Designing a minibinder against a guanylate kinase-like domain

The target was a guanylate kinase-like domain-containing protein, and the sequence used may represent just one domain of it. Its binding site combined strands, an acid-rich loop and helices near the C-terminus, offering charged, aromatic and aliphatic side chains as well as exposed backbone.

Target sequence: MIIVISGPSGSGKSTLAGLFEVKGFKRIVTSTNRDRRLNDPEGQYYFVPKEEWNDDDYICVTNYGGNKYGIDKGYFDEINKDLNYIVVLDEAGLKELKEYYDNVYGFYLNVVEKTCRERMAQRGDAADNIEKRIAYDKEHDRFNYLIDDDDLYDQAFFGEDHPSVIMRQIMDYFNNNPDNEETIDEGEEILAMLHKQK

Starting binder sequence: MILVARVSGHIREKSLDELEEFLMKKGRKSARRLGIDPDSLEIKFRKTKKGLDYLEAVNPNGKILIQVEILEIKQ

Folding the sequences together gives this model.
Amino acid sequence: MIIVISGPSGSGKSTLAGLFEVKGFKRIVTSTNRDRRLNDPEGQYYFVPKEEWNDDDYICVTNYGGNKYGIDKGYFDEINKDLNYIVVLDEAGLKELKEYYDNVYGFYLNVVEKTCRERMAQRGDAADNIEKRIAYDKEHDRFNYLIDDDDLYDQAFFGEDHPSVIMRQIMDYFNNNPDNEETIDEGEEILAMLHKQK
Amino acid sequence: MILVARVSGHIREKSLDELEEFLMKKGRKSARRLGIDPDSLEIKFRKTKKGLDYLEAVNPNGKILIQVEILEIKQ
């Protein structure tokens, strides 16, 4: 299966994807034609020169700031359906990926603008780039995402929780096991009381 | 009556009916995608040993399809 993580810049998507890699998921690494920066993490992207980029070589192609991002079709054709994959994509990328596979699950990280800004600053992002990313994500309603009205994502989470908690919540989505927290009260009486008080 | 709940990462004030409708709608969607009978789901309230309160959509085998944390019950 393919798990897709989405959310605003600074929401912790890459950190969460890294935890899934430690658990044995294969990371689908996206290609980009933006210039490599000195502070880019190793293995975050496959960097491709702009003159070598052809949209037809990629799926889930997006444009941002005059740069392109996408998944190499050759890698996508080599996906082993018996393995589990993790990828970071935006909403359009998830929608396109679902056109190729039924076994694609999308999860959204809800993180408020203030926290996203703080996290980007703490990792050393330049102030001008932080504000450009915030403005872009605000334009795309990424700070006000409501799962109530959306069929694209399977679940959305409190992305300010620790990434290990979020990964457990995603894994619990697929597991047939009940919640492992010990239950001390049967909720039938509580639920009946709530219904009476309606 | 209004419940203060964490719904998909947002703190919301919702009626019980609104929360149950949300849980059943999203729980049935998840059930269909996972090959679980969407018509088998029930709403349950669960209190944990640590004092956390959940409202959840659950199948007959005890699988939680979706849950919300109840933070406060307002009259």

All structures and binding effects described here were computed, and none was measured. The binder had 75 residues, and every site residue of the target was numbered 98 or higher. Each mutant was made from, and compared with, the best design up to that point, called the working design.

1. The first mutant, p.Arg33Met + p.Gly62Phe, ranked far worse than the start. Arg33, in the binder's first helix, had formed a salt bridge with target Asp154, packed against Tyr105 and hydrogen-bonded to the backbone of Asp102 and Val104. Methionine lacked the charged group for this, while phenylalanine crowded a formerly flexible loop position. Either could explain why no reliable pose emerged.

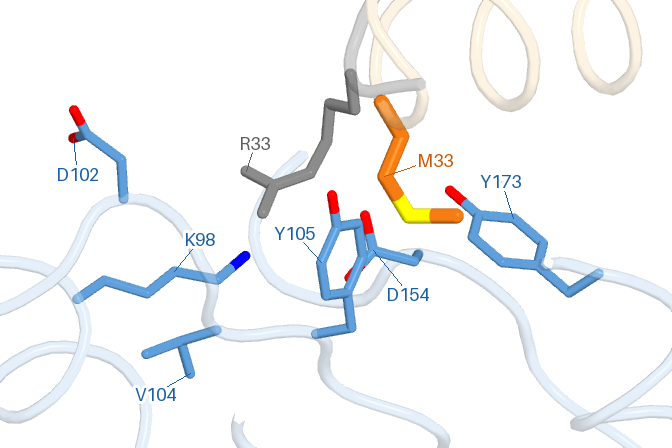
p.Arg33Met laid onto the earlier pose near target Tyr105 and Asp154, with the old side chain gray, the new one orange and target residues blue. Dashes in these pictures mark polar contacts in a single prediction; the description keeps to bonds found in a majority of the models.

2. p.Arg6Lys + p.Gln67Arg was predicted to stabilize the complex and became the working design. In the binder's first strand, Lys6 kept arginine's packing against target Phe158 and added a salt bridge to Asp161. Arg67, in the fifth strand, paired with Asp172 and Glu181, where glutamine had made no lasting contact. Both plausibly suited this acidic surface, though their contributions could not be separated.

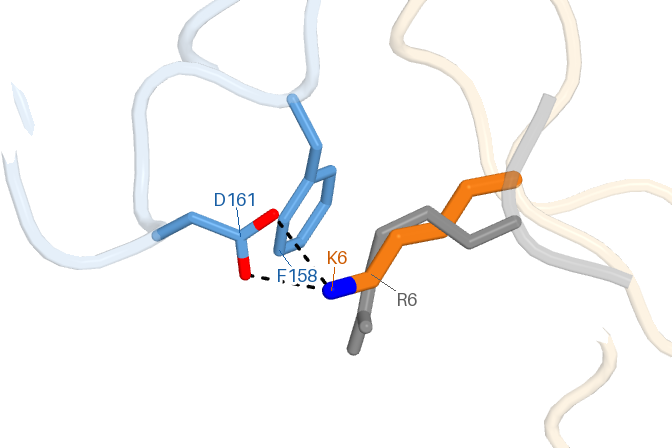
p.Arg6Lys with target Phe158 and Asp161.

3. p.Leu65Ser scored far below the working design. Leu65, in the fifth strand, had hydrogen-bonded to target Gln155 through its backbone, which serine could also do. That contact therefore did not explain the loss of a dependable pose; the leucine may have supported the binder's own fold.

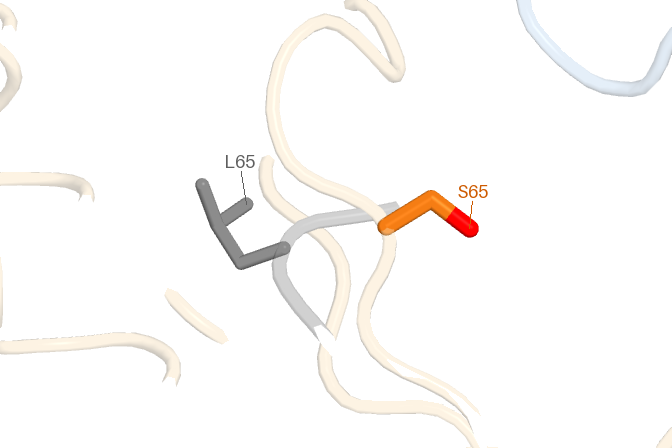
p.Leu65Ser laid onto the earlier pose, with no target residue near enough to draw.

4. With p.Arg12Tyr + p.Arg33His, the design ranked far worse. Arg12, in the second strand, had only grazed target Leu146, whereas Arg33 had engaged Val104, Tyr105 and Asp154. The mutant could not be placed with confidence. A short, mostly neutral histidine seemed a poor partner for Asp154, but the tyrosine may also have mattered.

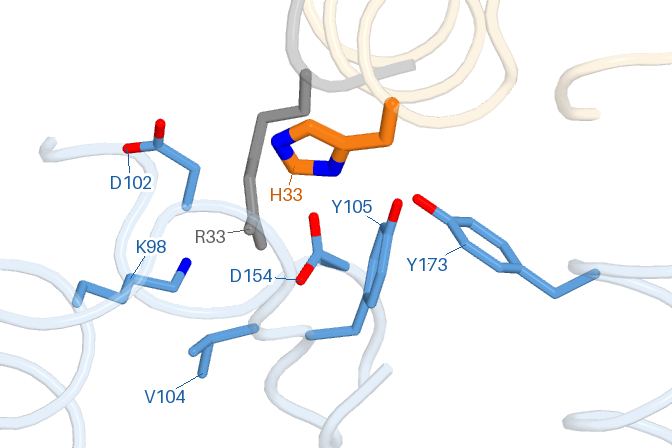
p.Arg33His with target Val104, Tyr105 and Asp154.

5. p.Lys26Arg + p.Lys49Arg was predicted to destabilize the complex severely. Helical Lys26 had hydrogen-bonded to the backbone of target Ile147, and loop residue Lys49 had formed a salt bridge with Glu182. Although both charges were preserved, no credible pose remained, so the bulkier guanidinium group perhaps fitted badly at one or both positions.

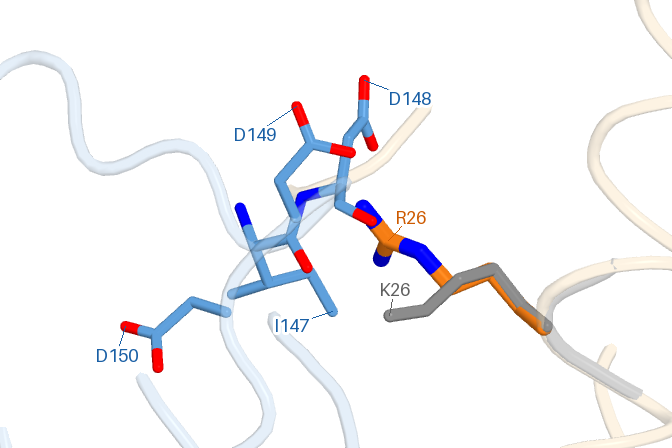
p.Lys26Arg laid onto the earlier pose beside target Ile147 through Asp150.

6. The helix mutant p.Glu20Phe + p.Phe22Val scored far lower. Glu20 had packed against and hydrogen-bonded to target His195, while Phe22 had only brushed Asp148. Moving aromatic bulk between these positions may have disturbed the helix, but with the pose uncertain, the cause stayed open.

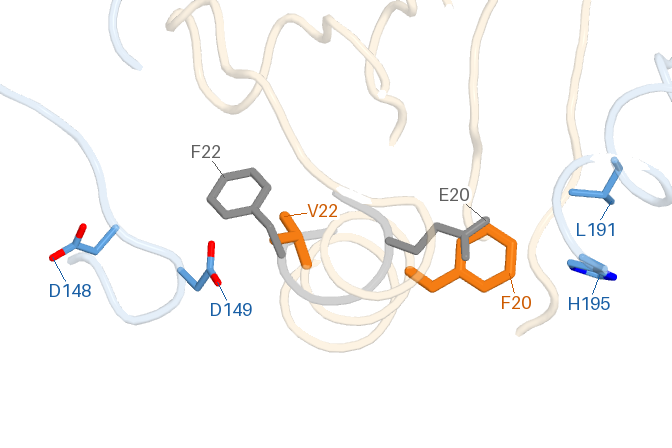
p.Glu20Phe + p.Phe22Val with target Asp148, Asp149, Leu191 and His195.

7. p.Lys6Arg + p.Gly9Ala ranked worse than the working design. The restored arginine held neither of lysine's contacts, with target Phe158 and Asp161. In the nearby binder loop, Ala9 packed against Asn110 and Phe158, which glycine had scarcely reached. The lost salt bridge or crowding by the new methyl group could have been responsible.

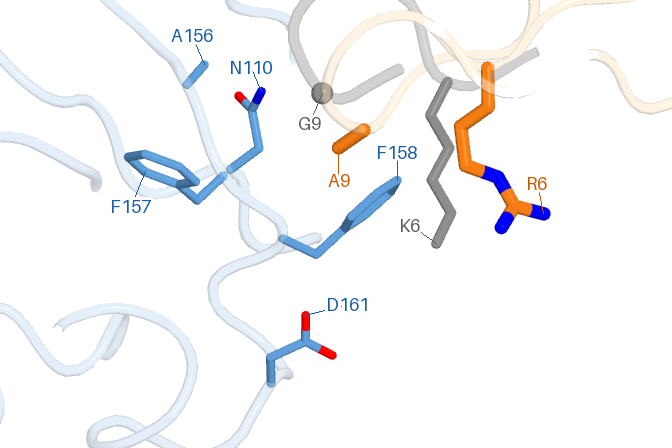
p.Lys6Arg + p.Gly9Ala with target Asn110, Phe158 and Asp161.

8. p.Thr48His left the ranking essentially unchanged and was not kept. Thr48, in the third strand, had rested against target Glu181, whereas histidine only skimmed Glu182, Thr183 and Ile184. The threonine's contact apparently contributed little.

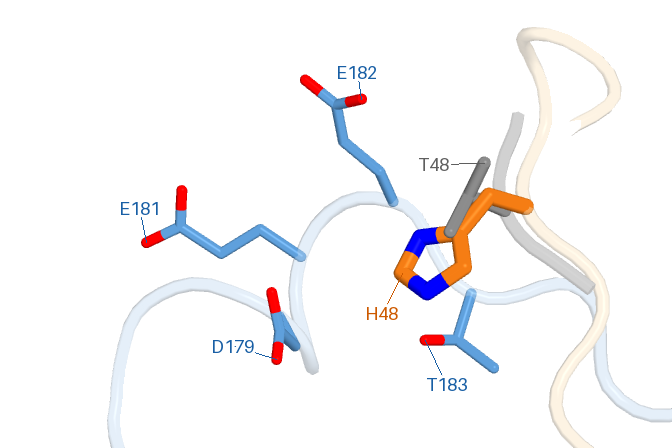
p.Thr48His with target Glu181, Glu182 and Thr183.

9. For p.Gly9Tyr + p.Lys49His, a large destabilization was predicted. Gly9 had lain close to target Asn110, Ala156, Phe157 and Phe158, probably leaving no room for a ring. Histidine was also unlikely to maintain the salt bridge from Lys49 to Glu182. No trustworthy pose was found.

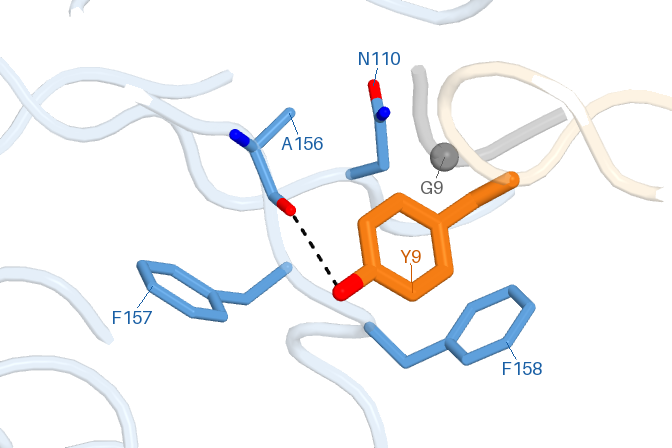
p.Gly9Tyr with target Asn110 and Ala156 through Phe158.

10. p.Gly9Met scored far below the working design. This mutation alone left the binder without a reliable pose against the surface around target Asn110 and Phe158. Together with the alanine and tyrosine mutants, it suggested that the loop needed glycine's small size or its backbone freedom.

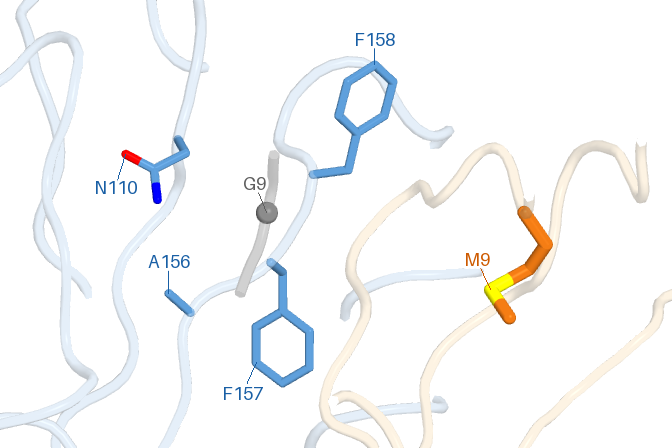
p.Gly9Met laid onto the earlier pose near target Asn110 and Phe158.

11. p.Glu20Lys + p.Leu55Val ranked about level with the working design, which was retained. Lys20 gave up glutamate's contacts with target His195, and Val55, in the fourth strand, lost a marginal contact with Leu191. The hydrogen bond to His195 thus appeared dispensable, at least in this combination.

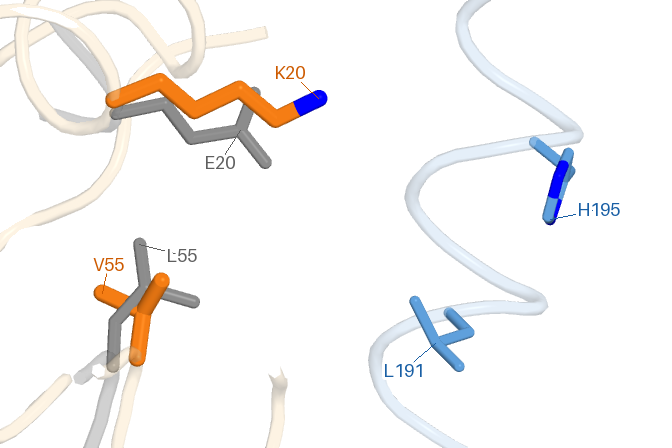
p.Glu20Lys + p.Leu55Val with target Leu191 and His195.

12. p.Leu34Ala + p.Asn61Gly was predicted to destabilize the complex. Helical Leu34 had nestled against target Tyr105, Tyr173 and Phe174, and alanine held none of these contacts. Loop position 61 went from no stable contact to a glancing one with Asn176. Lost hydrophobic packing was the likelier cause, although the binder's Leu65 also lost its bond to Gln155.

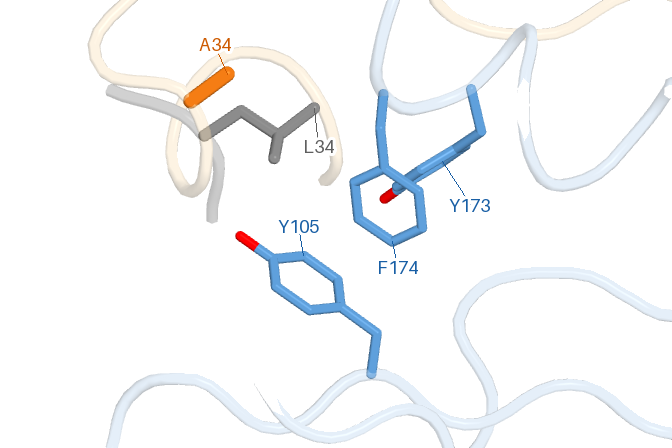
p.Leu34Ala with target Tyr105, Tyr173 and Phe174.

13. p.Arg12Glu + p.Glu20Ser ranked worse. Glu12 no longer grazed target Leu146, and Ser20 let go of His195. Since the Lys20 mutant had shed the same His195 contacts without penalty, other explanations seemed more plausible: extra negative charge near an acidic target loop, or serine's weaker preference for helices.

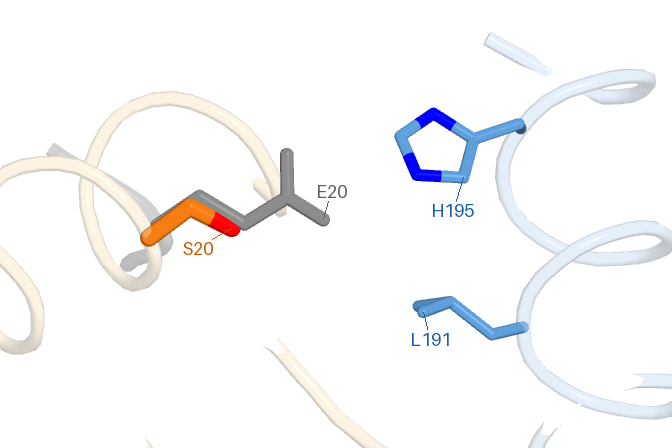
p.Glu20Ser with target Leu191 and His195.

14. p.Ser8Ala + p.Thr48Leu scored above the working design and replaced it. Loop residue Ala8 kept the backbone hydrogen bond to target Asn110 and added packing against Ile147. Leu48 leaned on Thr183, where threonine had touched Glu181. Better nonpolar contact may have produced the gain, but neither mutation was tested alone.

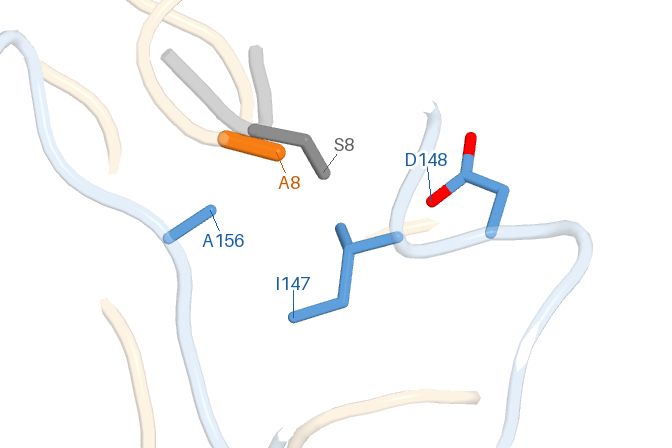
p.Ser8Ala with target Ile147, Asp148 and Ala156.

15. p.Ser30Leu + p.Arg33Lys ranked far worse. In the helix, Leu30 added target Tyr105 to serine's contact with Tyr173, and Lys33 kept the Asp154 salt bridge and Val104 backbone bond. However, the binder's Leu34 lost Tyr173 and its Leu65 lost Gln155. The larger residue at 30 may have displaced these contacts, though the changes seemed modest for such a drop.

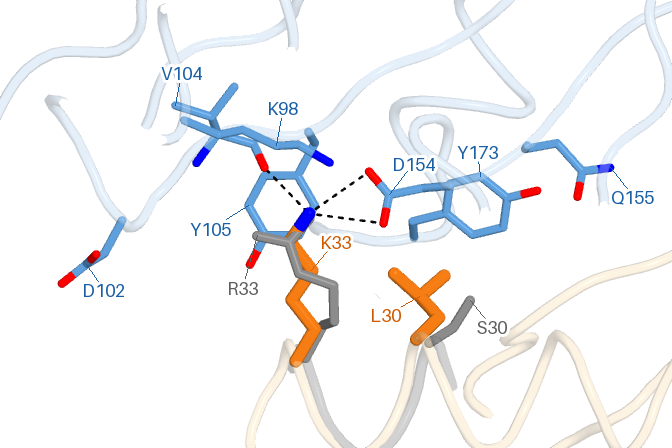
p.Ser30Leu + p.Arg33Lys with target Tyr105, Asp154 and Tyr173.

16. p.Lys26Gln was predicted to stabilize the complex greatly and became the working design. Glutamine preserved lysine's packing against target Ile147 and added a hydrogen bond to the Asp148 backbone. Along the same binder helix, Lys29 gained a bond to the Tyr153 backbone and Ser30 one to Gln155. The shorter, neutral amide probably seated the helix better, despite the loop's negative charge.

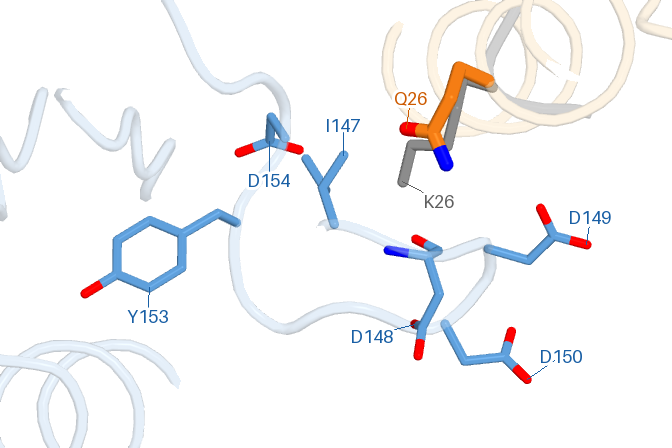
p.Lys26Gln with target Ile147, Asp148 and Tyr153.

17. p.Glu20Pro + p.Ser30Arg scored far below that design. Glu20 had contacted target His195, and Ser30 had bonded to Gln155 while touching Tyr173. Proline could have kinked the helix, and arginine could have overfilled the serine's space; the modelled pose was too uncertain to tell.

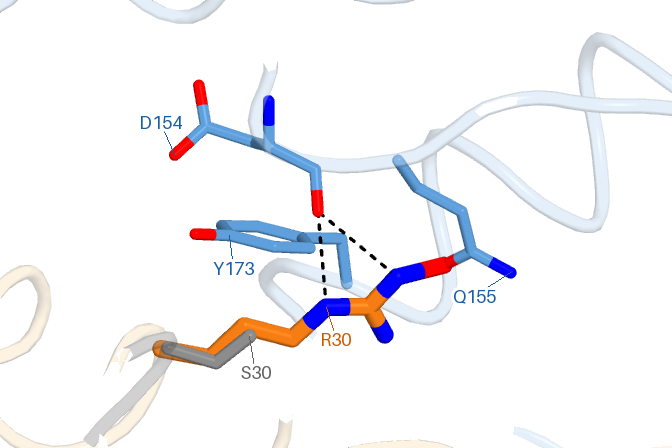
p.Ser30Arg with target Asp154, Gln155 and Tyr173.

18. With p.Ala8Ser + p.His10Leu, the complex was predicted to be destabilized. Ser8 retained the backbone bond to target Asn110. Leu10, in the second strand, packed against Asn110 and Asn144 as histidine had, but could not reproduce its hydrogen bonds to Asn110 and the Tyr145 backbone. Their loss was a likely cause, though the serine may have contributed.

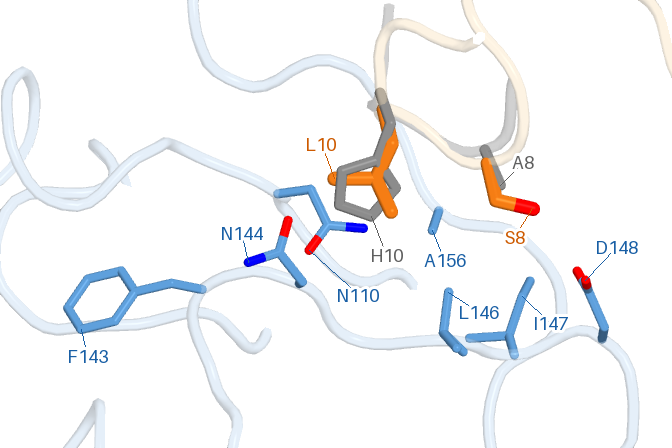
p.Ala8Ser + p.His10Leu with target Asn110, Asn144 and Ile147.

The best design overall was mutant 16, carrying p.Arg6Lys + p.Ser8Ala + p.Lys26Gln + p.Thr48Leu + p.Gln67Arg. It ranked far better than the start, with a confidently predicted interface.

Final binder sequence: MILVAKVAGHIREKSLDELEEFLMKQGRKSARRLGIDPDSLEIKFRKLKKGLDYLEAVNPNGKILIRVEILEIKQ

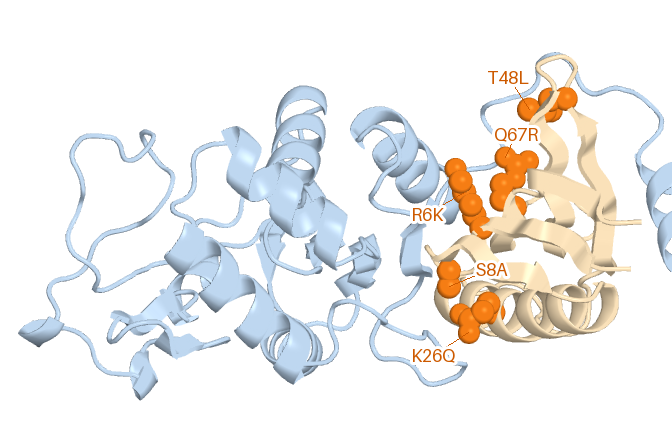
The final complex, with the target pale blue, the binder pale orange and side chains differing from the start as orange spheres.

What did this target want? The predictions favored a binder helix presenting a neutral amide at 26 to the Ile147–Asp148 loop, the only gain traced to a single mutation. With less certainty, they favored a small polar residue at 30 near Gln155, arginine at 33 for Asp154 and a sizeable hydrophobe at 34 against Tyr173.

Elsewhere on the binder, glycine at 9 and leucine at 65 appeared important. Paired mutations supported lysine at 6 for Asp161, hydrogen-bonding histidine at 10, and nonpolar residues at 8 and 48. Arg67 was carried along, although its salt bridges did not persist. Binder Leu16, Phe45 and Ile73 covered target Leu194 but were never varied, and Lys47 and Lys49 paired backbone to backbone with Ile184 and Glu182.

The predictions argued against bulk at 9 or 30, against trimming the leucines at 34 and 65, and against treating lysine and arginine as interchangeable. Even on this acidic surface, side-chain fit appeared to matter as much as charge.